# Fitting a Helical Minibinder to Acetyltransferase NSI

An arginine on a helix of acetyltransferase NSI, from Gammaproteobacteria, offers a positive charge beside a hydrophobic strand of valine and isoleucines. A 73-residue minibinder lies across this site, with its second helix along the strand and its third over the loop that follows. All structures and binding outcomes here are computational estimates, and none has been measured.

Target sequence: MKPTNYVIIDVAPTAKEFIALRCEVDWDRIDLDVAHRSLDNSLFQVSVRDNKKLIGMARVVGDGFMYFYIQDVVVTPEYQGQGIGRMLMNRVERYLSKACQVGSTVGLLAAQGKEAFYRSYGYIERDGTHLGKGMCRFVREQP

Starting binder sequence: MSNEEMKEKAKEALRGDPELARGVSVLFELMTEAEEEGDVENAAFFRKDIRRELEKAYDAGNEAVLPVVEALQ

Structure prediction before any mutation:
């Protein structure tokens, strides 16, 4: 692993750090209270820091038995391209290897252009030929 | 037990897992910084994260972390 001065640990960032990191990658803003509650309801979280600075995270949400969903796999733009995403996903996969049972489903929606990254961990794209395509909706303010 | 004493005891107890030891040390530094800035909420947040990580190590058989876990309660 290079550089070797990054610190990875299986804990959440603070809600303020989480919001700031999302902002750096142009994700939608969320209220601080919602961030607190959302992070507090995760099954597993991992963060990577350059010294004290949060530079990457990932988390798993779900019921902890049948359904697991990988979310918020994100690396600060200036730190991308250094294998940090793989550091994060290796921790997620380690957690899943212990938590999942035969019959568990692990899902995610890959960011555009990251499909090959997740395929390397064995995730399949649901292209509609055998299983239906993935579906999502973004809840927005009412008009 | 001071945050520095807890940090050093945790580092020693976790010497068999250098990656975790480094992570926990950084969390102690963040907790101490939050306390010094009067950020009570973040200090409590980091304290809980440290306690949770050390409890996991204890449950996995690392009894040497116990004094630090108890000090964090």
């Amino acid at each position: 692993m290079k550089p070797t001065n990054y610190v990875i640990i299986d804990v959440a960032p603070t809600a303020k750090e989480f919001i700031a990191l999302r902002c750096e990658v142009d994700w939608d803003r969320i209220d601080l209270d919602v961030a607190h509650r959302s992070l507090d309801n995760s099954l597993f979280q991992v963060s990577v820091r350059d010294n004290k600075k949060l530079i990457g995270m990932a988390r798993v949400v779900g019921d902890g038995f049948m359904y697991f969903y990988i979310q918020d796999v994100v690396v600060t733009p200036e730190y991308q391209g250094q294998g940090i995403g793989r550091m994060l996903m290796n921790r997620v996969e380690r957690y899943l290897s212990k938590a999942c049972q035969v019959g568990s489903t692990v899902g995610l929606l890959a960011a555009q252009g990251k499909e090959a990254f997740y395929r390397s961990y064995g995730y399949i794209e649901r292209d509609g030929t055998h299983l239906g395509k993935g579906m999502c909706r973004f809840v927005r303010e009412q008009p | 037990m001071s945050n520095e004493e807890m940090k050093e005891k945790a580092k020693e107890a976790l010497r068999g897992d250098p990656e975790l030891a480094r992570g926990v040390s950084v969390l102690f530094e963040l907790m101490t910084e939050a306390e010094e800035e009067g950020d009570v909420e973040n200090a409590a947040f980091f304290r809980k994260d440290i306690r949770r990580e050390l409890e996991k190590a204890y449950d996995a058989g690392n009894e040497a972390v116990l004094p630090v876990v108890e000090a964090l309660q």

Each round mutates the working design, the best binder so far, and is judged against it.

## 1. Gly23Pro

The binder's Gly23, in helix 2, grazes target Val7 and Ile9. With proline there, predicted affinity is lower, and the mutation is set aside. No reliable bound arrangement emerges. Proline lacks the amide hydrogen that a helix needs and adds a ring close to the target strand, so distortion and crowding are both plausible causes.

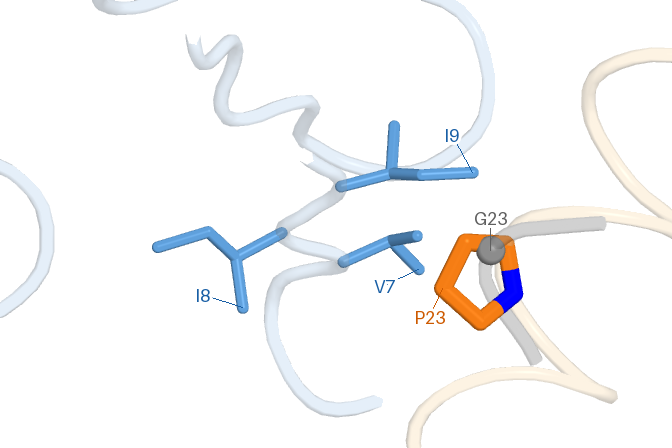
Gly23Pro near target Val7, Ile8 and Ile9, with the old side chain gray, the new one orange and target residues blue. The close-ups each come from a single predicted structure, whose polar contacts are dashed; the text goes by what most predictions agree on, which may be fewer bonds.

## 2. Glu19Phe

Glu19, in binder helix 2, rests against target Ile8 and forms a salt bridge with target Arg91. Phenylalanine in its place is expected to reduce affinity sharply, so glutamate stays. The binder can no longer be placed with confidence. A ring might cover the isoleucine, but it offers the arginine no negative charge, which probably accounts for the loss.

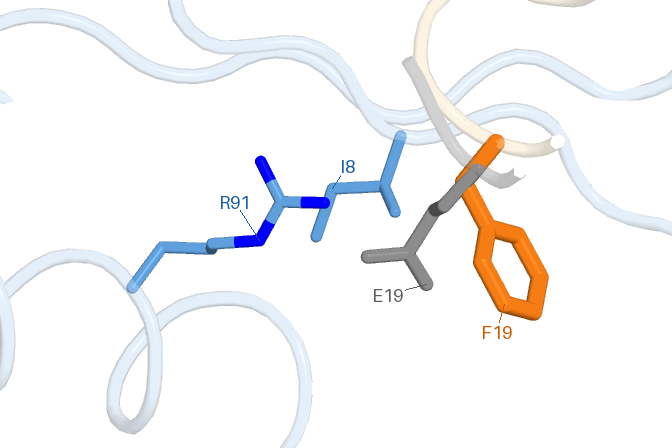
Glu19Phe shown with target Ile8 and Arg91.

## 3. Glu19Trp

The same binder glutamate, with its contacts to target Ile8 and Arg91, now becomes tryptophan. The calculation strongly disfavors the change, which is dropped, and again the binding geometry is uncertain. Although tryptophan can stack against arginine, both aromatic results suggest that this position needs the charge or the slender shape of glutamate.

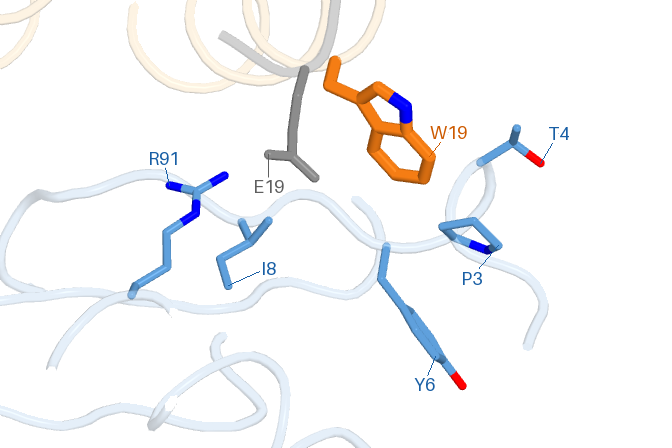
Glu19Trp among target Pro3, Thr4, Tyr6, Ile8 and Arg91.

## 4. Glu33Pro

Farther along helix 2, binder Glu33 pairs with the positive charge of target Lys52. On mutation to proline, the modelled interface deteriorates, and the working design is unchanged. Pro33 makes no lasting contact with the target. The missing salt bridge is a likely cause, though proline may also disturb the helix.

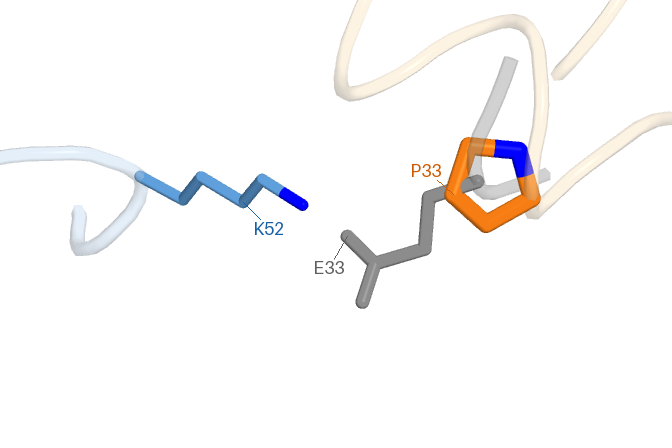
Glu33Pro beside target Lys52.

## 5. Gly23Ile

Binder Gly23, in light contact with target Val7 and Ile9, is replaced by isoleucine. Predicted affinity is much lower, and glycine is retained. The complex has no dependable geometry. Isoleucine would seem to suit these hydrophobic neighbors, but the helix probably passes too close to the strand to admit a branched side chain.

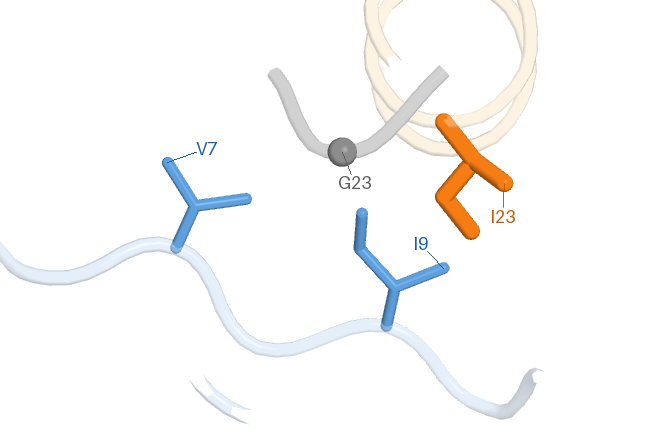
Gly23Ile shown with target Val7 and Ile9.

## 6. Leu20Phe

Leu20 of binder helix 2 lies against target Ile9. Exchanging it for phenylalanine leaves predicted affinity about the same, and leucine remains. The ring takes over the contact with Ile9, while binder Glu53 loses its own contact with that residue. Either hydrophobic side chain appears adequate.

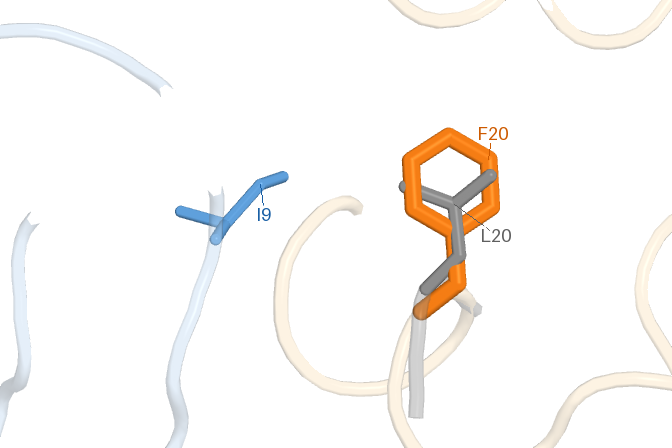
Leu20Phe next to target Ile9.

## 7. Leu20Gly

Here the binder's Leu20 side chain, which covers target Ile9, is removed by mutation to glycine. This is expected to reduce affinity and is not kept. Gly20 has no persistent contact with the target. Together with the phenylalanine result, this suggests a need for hydrophobic bulk, although glycine may also loosen the helix.

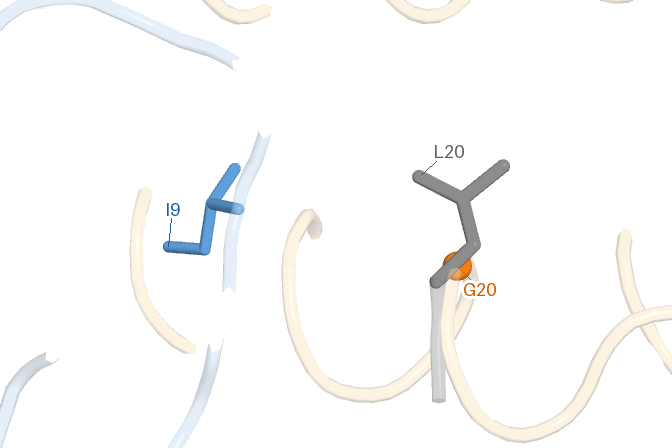
Leu20Gly next to target Ile9.

## 8. Glu53Leu

In helix 3, binder Glu53 leans on target Ile9 and Val11. With leucine substituted, the modelled interface improves, and this variant becomes the working design. Leu53 sits against Val11, with no firm contact to Ile9 in this model. The gain probably comes from chemical matching: a carboxylate is costly to shield from water beside hydrocarbon, whereas leucine is readily buried.

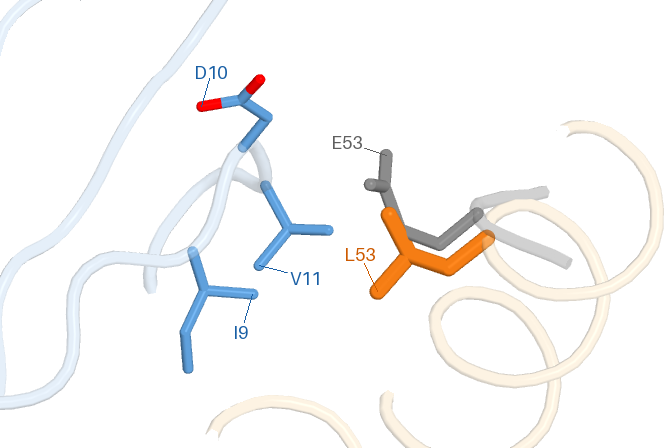
Glu53Leu shown with target Ile9, Asp10 and Val11.

## 9. Arg22Val, Gly23Ser and Glu29Met

These mutations all fall in binder helix 2. Arg22 lies against target Val7, Gly23 skims Ile9, and Glu29 brushes Asn51 and Lys52. The combination is strongly disfavored by the calculation and is discarded.

Ser23 now presses on Ile9 and Met29 on Lys52, while Val22 hardly reaches Val7. Binder Glu19 leaves target Ile8, lies against Arg91, pairs with Arg94 and approaches the like charge of Asp10. Binder Leu53 also loses target Val11. The helices seem to have shifted, perhaps through crowding at position 23, but no single mutation can be blamed.

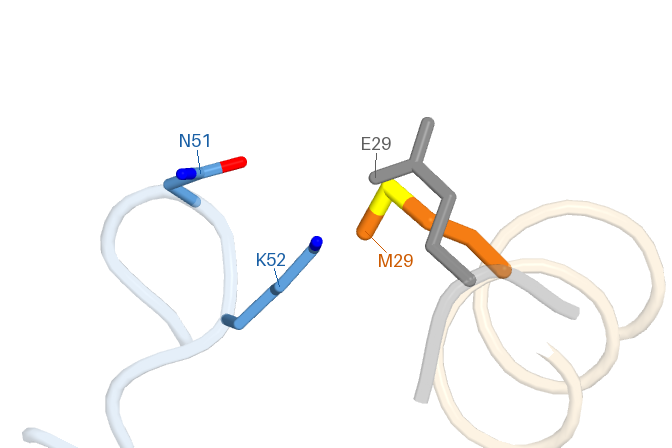
Glu29Met near target Asn51 and Lys52.

## 10. Leu30Val

Binder Leu30, in helix 2, nestles against target Arg49 and Lys52, whose side chains have long hydrocarbon stems. Valine is expected to reduce affinity, so leucine stays. Val30 keeps Lys52 but loses Arg49, probably because it is too short. New contacts elsewhere, a salt bridge from binder Asp39 to target Lys16 and packing of binder Asn42 on target Thr14, do not compensate.

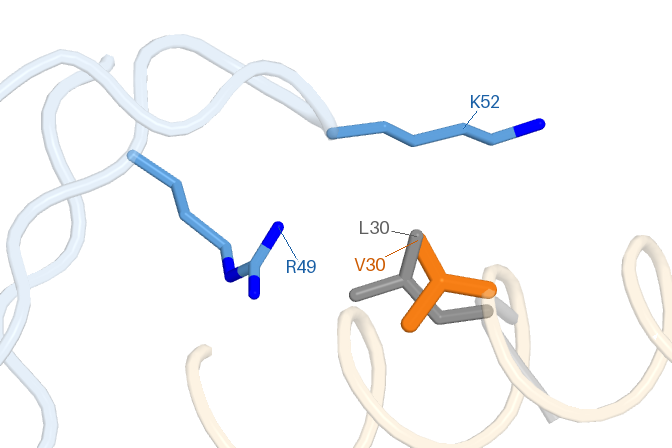
Leu30Val shown with target Arg49 and Lys52.

## 11. Asp49Asn

Asp49, in binder helix 3, sits against target Val11. Predicted affinity is higher with asparagine, which joins Leu53 in the working design. Asn49 keeps the valine contact. Binder Phe45 now also reaches Val11, binder Asn42 meets target Thr14, and binder Arg52 donates a hydrogen bond to the backbone of target Asp10. Removing a charge with little change in shape plausibly lets the helix settle closer to this loop.

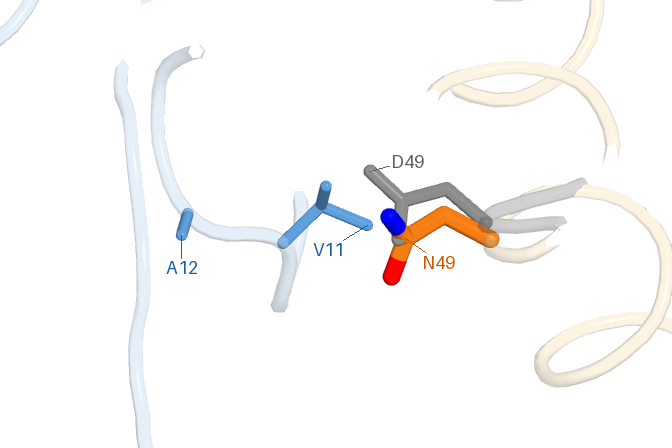
Asp49Asn beside target Val11 and Ala12.

## 12. Val26Leu, Glu29Asp and Phe46Trp

In binder helix 2, Val26 contacts target Val7 and Lys52, and Glu29 lightly touches Asn51 and Lys52. In helix 3, Phe46 covers target Thr14. The calculation favors the combined mutations, and all are carried forward.

Leu26 spreads across Val7, Arg49, Asn51 and Lys52, Asp29 only grazes Lys52, and Trp46 stays on Thr14. Elsewhere, binder Leu27, Asn42 and Phe45 lose their contacts with target Ile9, Thr14 and Val11, respectively. The larger side chains may fill the interface better, but this round cannot apportion the credit.

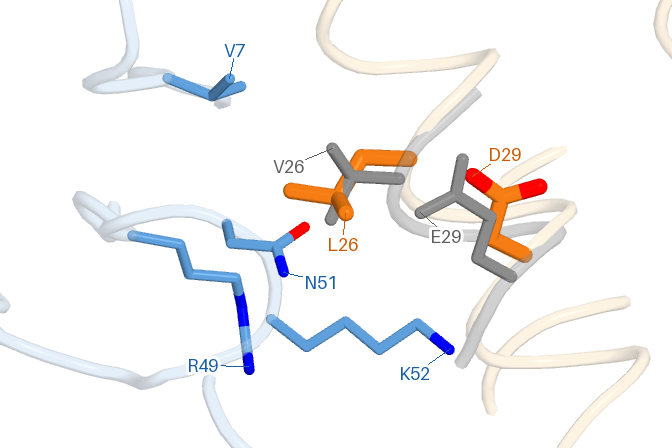
Val26Leu and Glu29Asp with target Val7, Arg49, Asn51 and Lys52.

## 13. Leu26Ala

Binder Leu26, which spans target Val7, Arg49, Asn51 and Lys52, is cut back to alanine. The modelled interface deteriorates, and leucine is retained. Ala26 keeps only a faint contact with Val7, suggesting that a methyl group leaves too much of this surface uncovered.

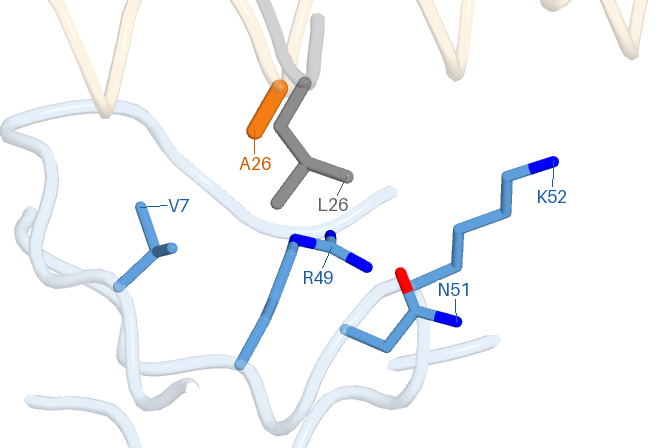
Leu26Ala among target Val7, Arg49, Asn51 and Lys52.

## 14. Glu41Ala

Glu41, in binder helix 3, makes glancing contact with target His36. Alanine leaves predicted affinity essentially unchanged, and the working design stands. Ala41 has no regular partner on the target, so the histidine contact appears to contribute little.

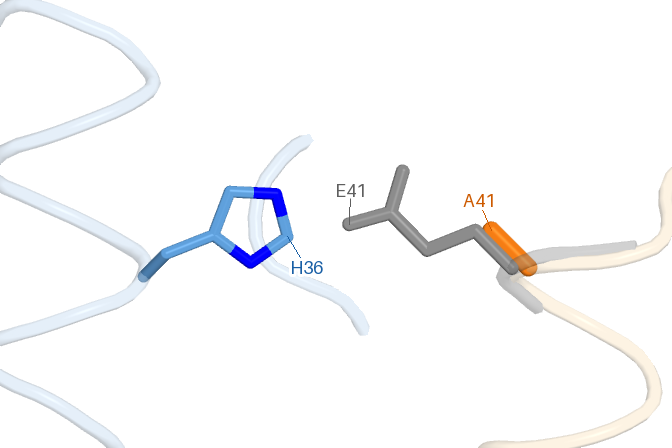
Glu41Ala near target His36.

## 15. Leu26Val

Binder Leu26, lying across target Val7, Arg49, Asn51 and Lys52, returns to the original valine. Predicted affinity is about level, and leucine stays in place. Val26 holds only Val7. Since alanine falls short and valine suffices, covering Val7 may be what matters most here. The gain in round 12 may therefore owe more to Asp29 or Trp46, though neither is tested alone.

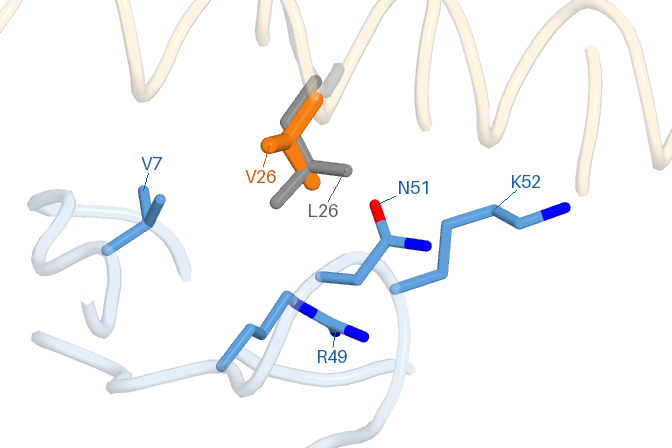
Leu26Val among target Val7, Arg49, Asn51 and Lys52.

## 16. Val24Gly, Leu26Met and Phe45Pro

In binder helix 2, Val24 brushes target Ile9, and Leu26 covers Val7, Arg49, Asn51 and Lys52. Phe45, in helix 3, lies over target Ala12, Pro13 and Thr14. Together the mutations are expected to reduce affinity greatly, and none is adopted.

Gly24 still skims Ile9 and Met26 keeps Val7 and Arg49, but Pro45 only grazes Thr14. Binder Arg52 loses its backbone hydrogen bond, while binder Leu27 gains target Ile9 and Val11, and Trp46 gains target Glu17. Loss of the ring at position 45 is a plausible cause, as is helix destabilization by glycine and proline, but the effects cannot be separated.

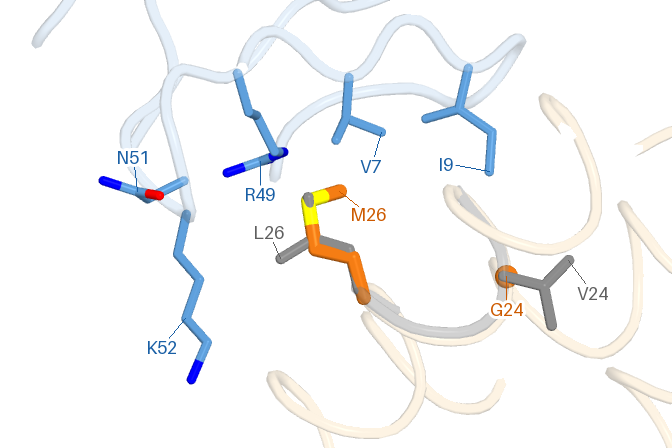
Leu26Met and Val24Gly with target Val7, Ile9, Arg49, Asn51 and Lys52.

## 17. Ala21Val, Gly23Ala and Trp46Tyr

In binder helix 2, Ala21 has no consistent target contact, and Gly23 lightly touches target Val7 and Ile9. Trp46, in helix 3, rests on target Thr14. Predicted affinity is far lower with these mutations, and the working design is kept.

Val21 remains out of contact, Tyr46 holds Thr14, and Ala23 presses against Ile9. Binder Leu27 gains Ile9 as Leu53 loses it. These modest changes hardly explain so large a drop. Crowding at position 23 would fit the earlier rounds, although alanine is not tested alone.

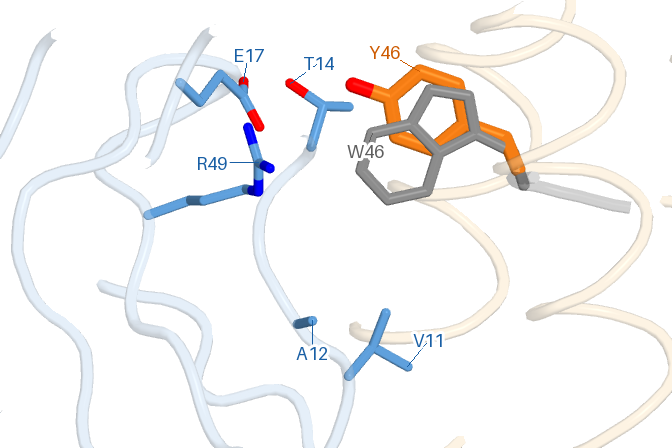
Trp46Tyr among target Val11, Ala12, Thr14, Glu17 and Arg49.

## What the target wants from a binder

The best design is that of round 12, carrying Val26Leu, Glu29Asp, Phe46Trp, Asp49Asn and Glu53Leu. Its interface is modelled with confidence, and its predicted affinity is much higher than that of the starting binder.

Final binder sequence: MSNEEMKEKAKEALRGDPELARGVSLLFDLMTEAEEEGDVENAAFWRKNIRRLLEKAYDAGNEAVLPVVEALQ

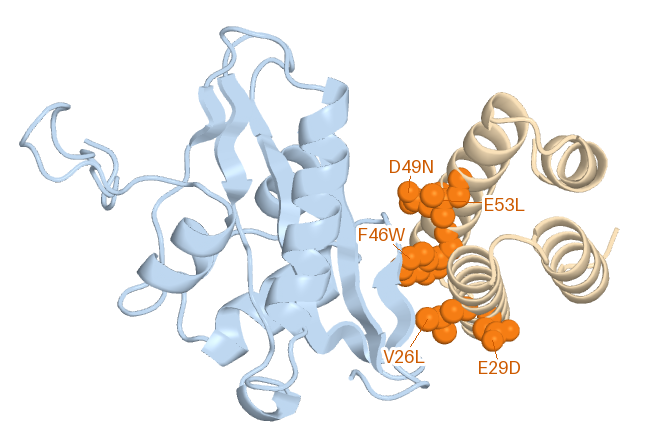
The final complex, with the target pale blue, the binder pale orange and side chains that differ from the start as orange spheres.

The predictions favor a hydrophobic center on the binder: leucine or phenylalanine at 20 for target Ile9, leucine or valine at 26 for Val7, leucine at 30 for the stems of Arg49 and Lys52, and leucine at 53 for Ile9 and Val11. Neutral asparagine is preferred to aspartate at 49, against Val11. Binder Phe45 and Trp46 cover the target loop from Ala12 to Thr14, though their separate contributions are untested.

Around this center, the predictions favor keeping binder Glu19 opposite target Arg91 and binder Glu33 opposite target Lys52. In the final model, binder Arg22 and Arg52 also hydrogen-bond to the backbone of target Tyr6 and Asp10, respectively.

The calculation disfavors aromatic rings at binder position 19, acidic groups against target Val11, proline at the helical positions tried, and trimming to glycine at 20, alanine at 26 or valine at 30. Every variant that replaces binder Gly23 is also disfavored, which suggests leaving glycine where the helix crosses the target strand.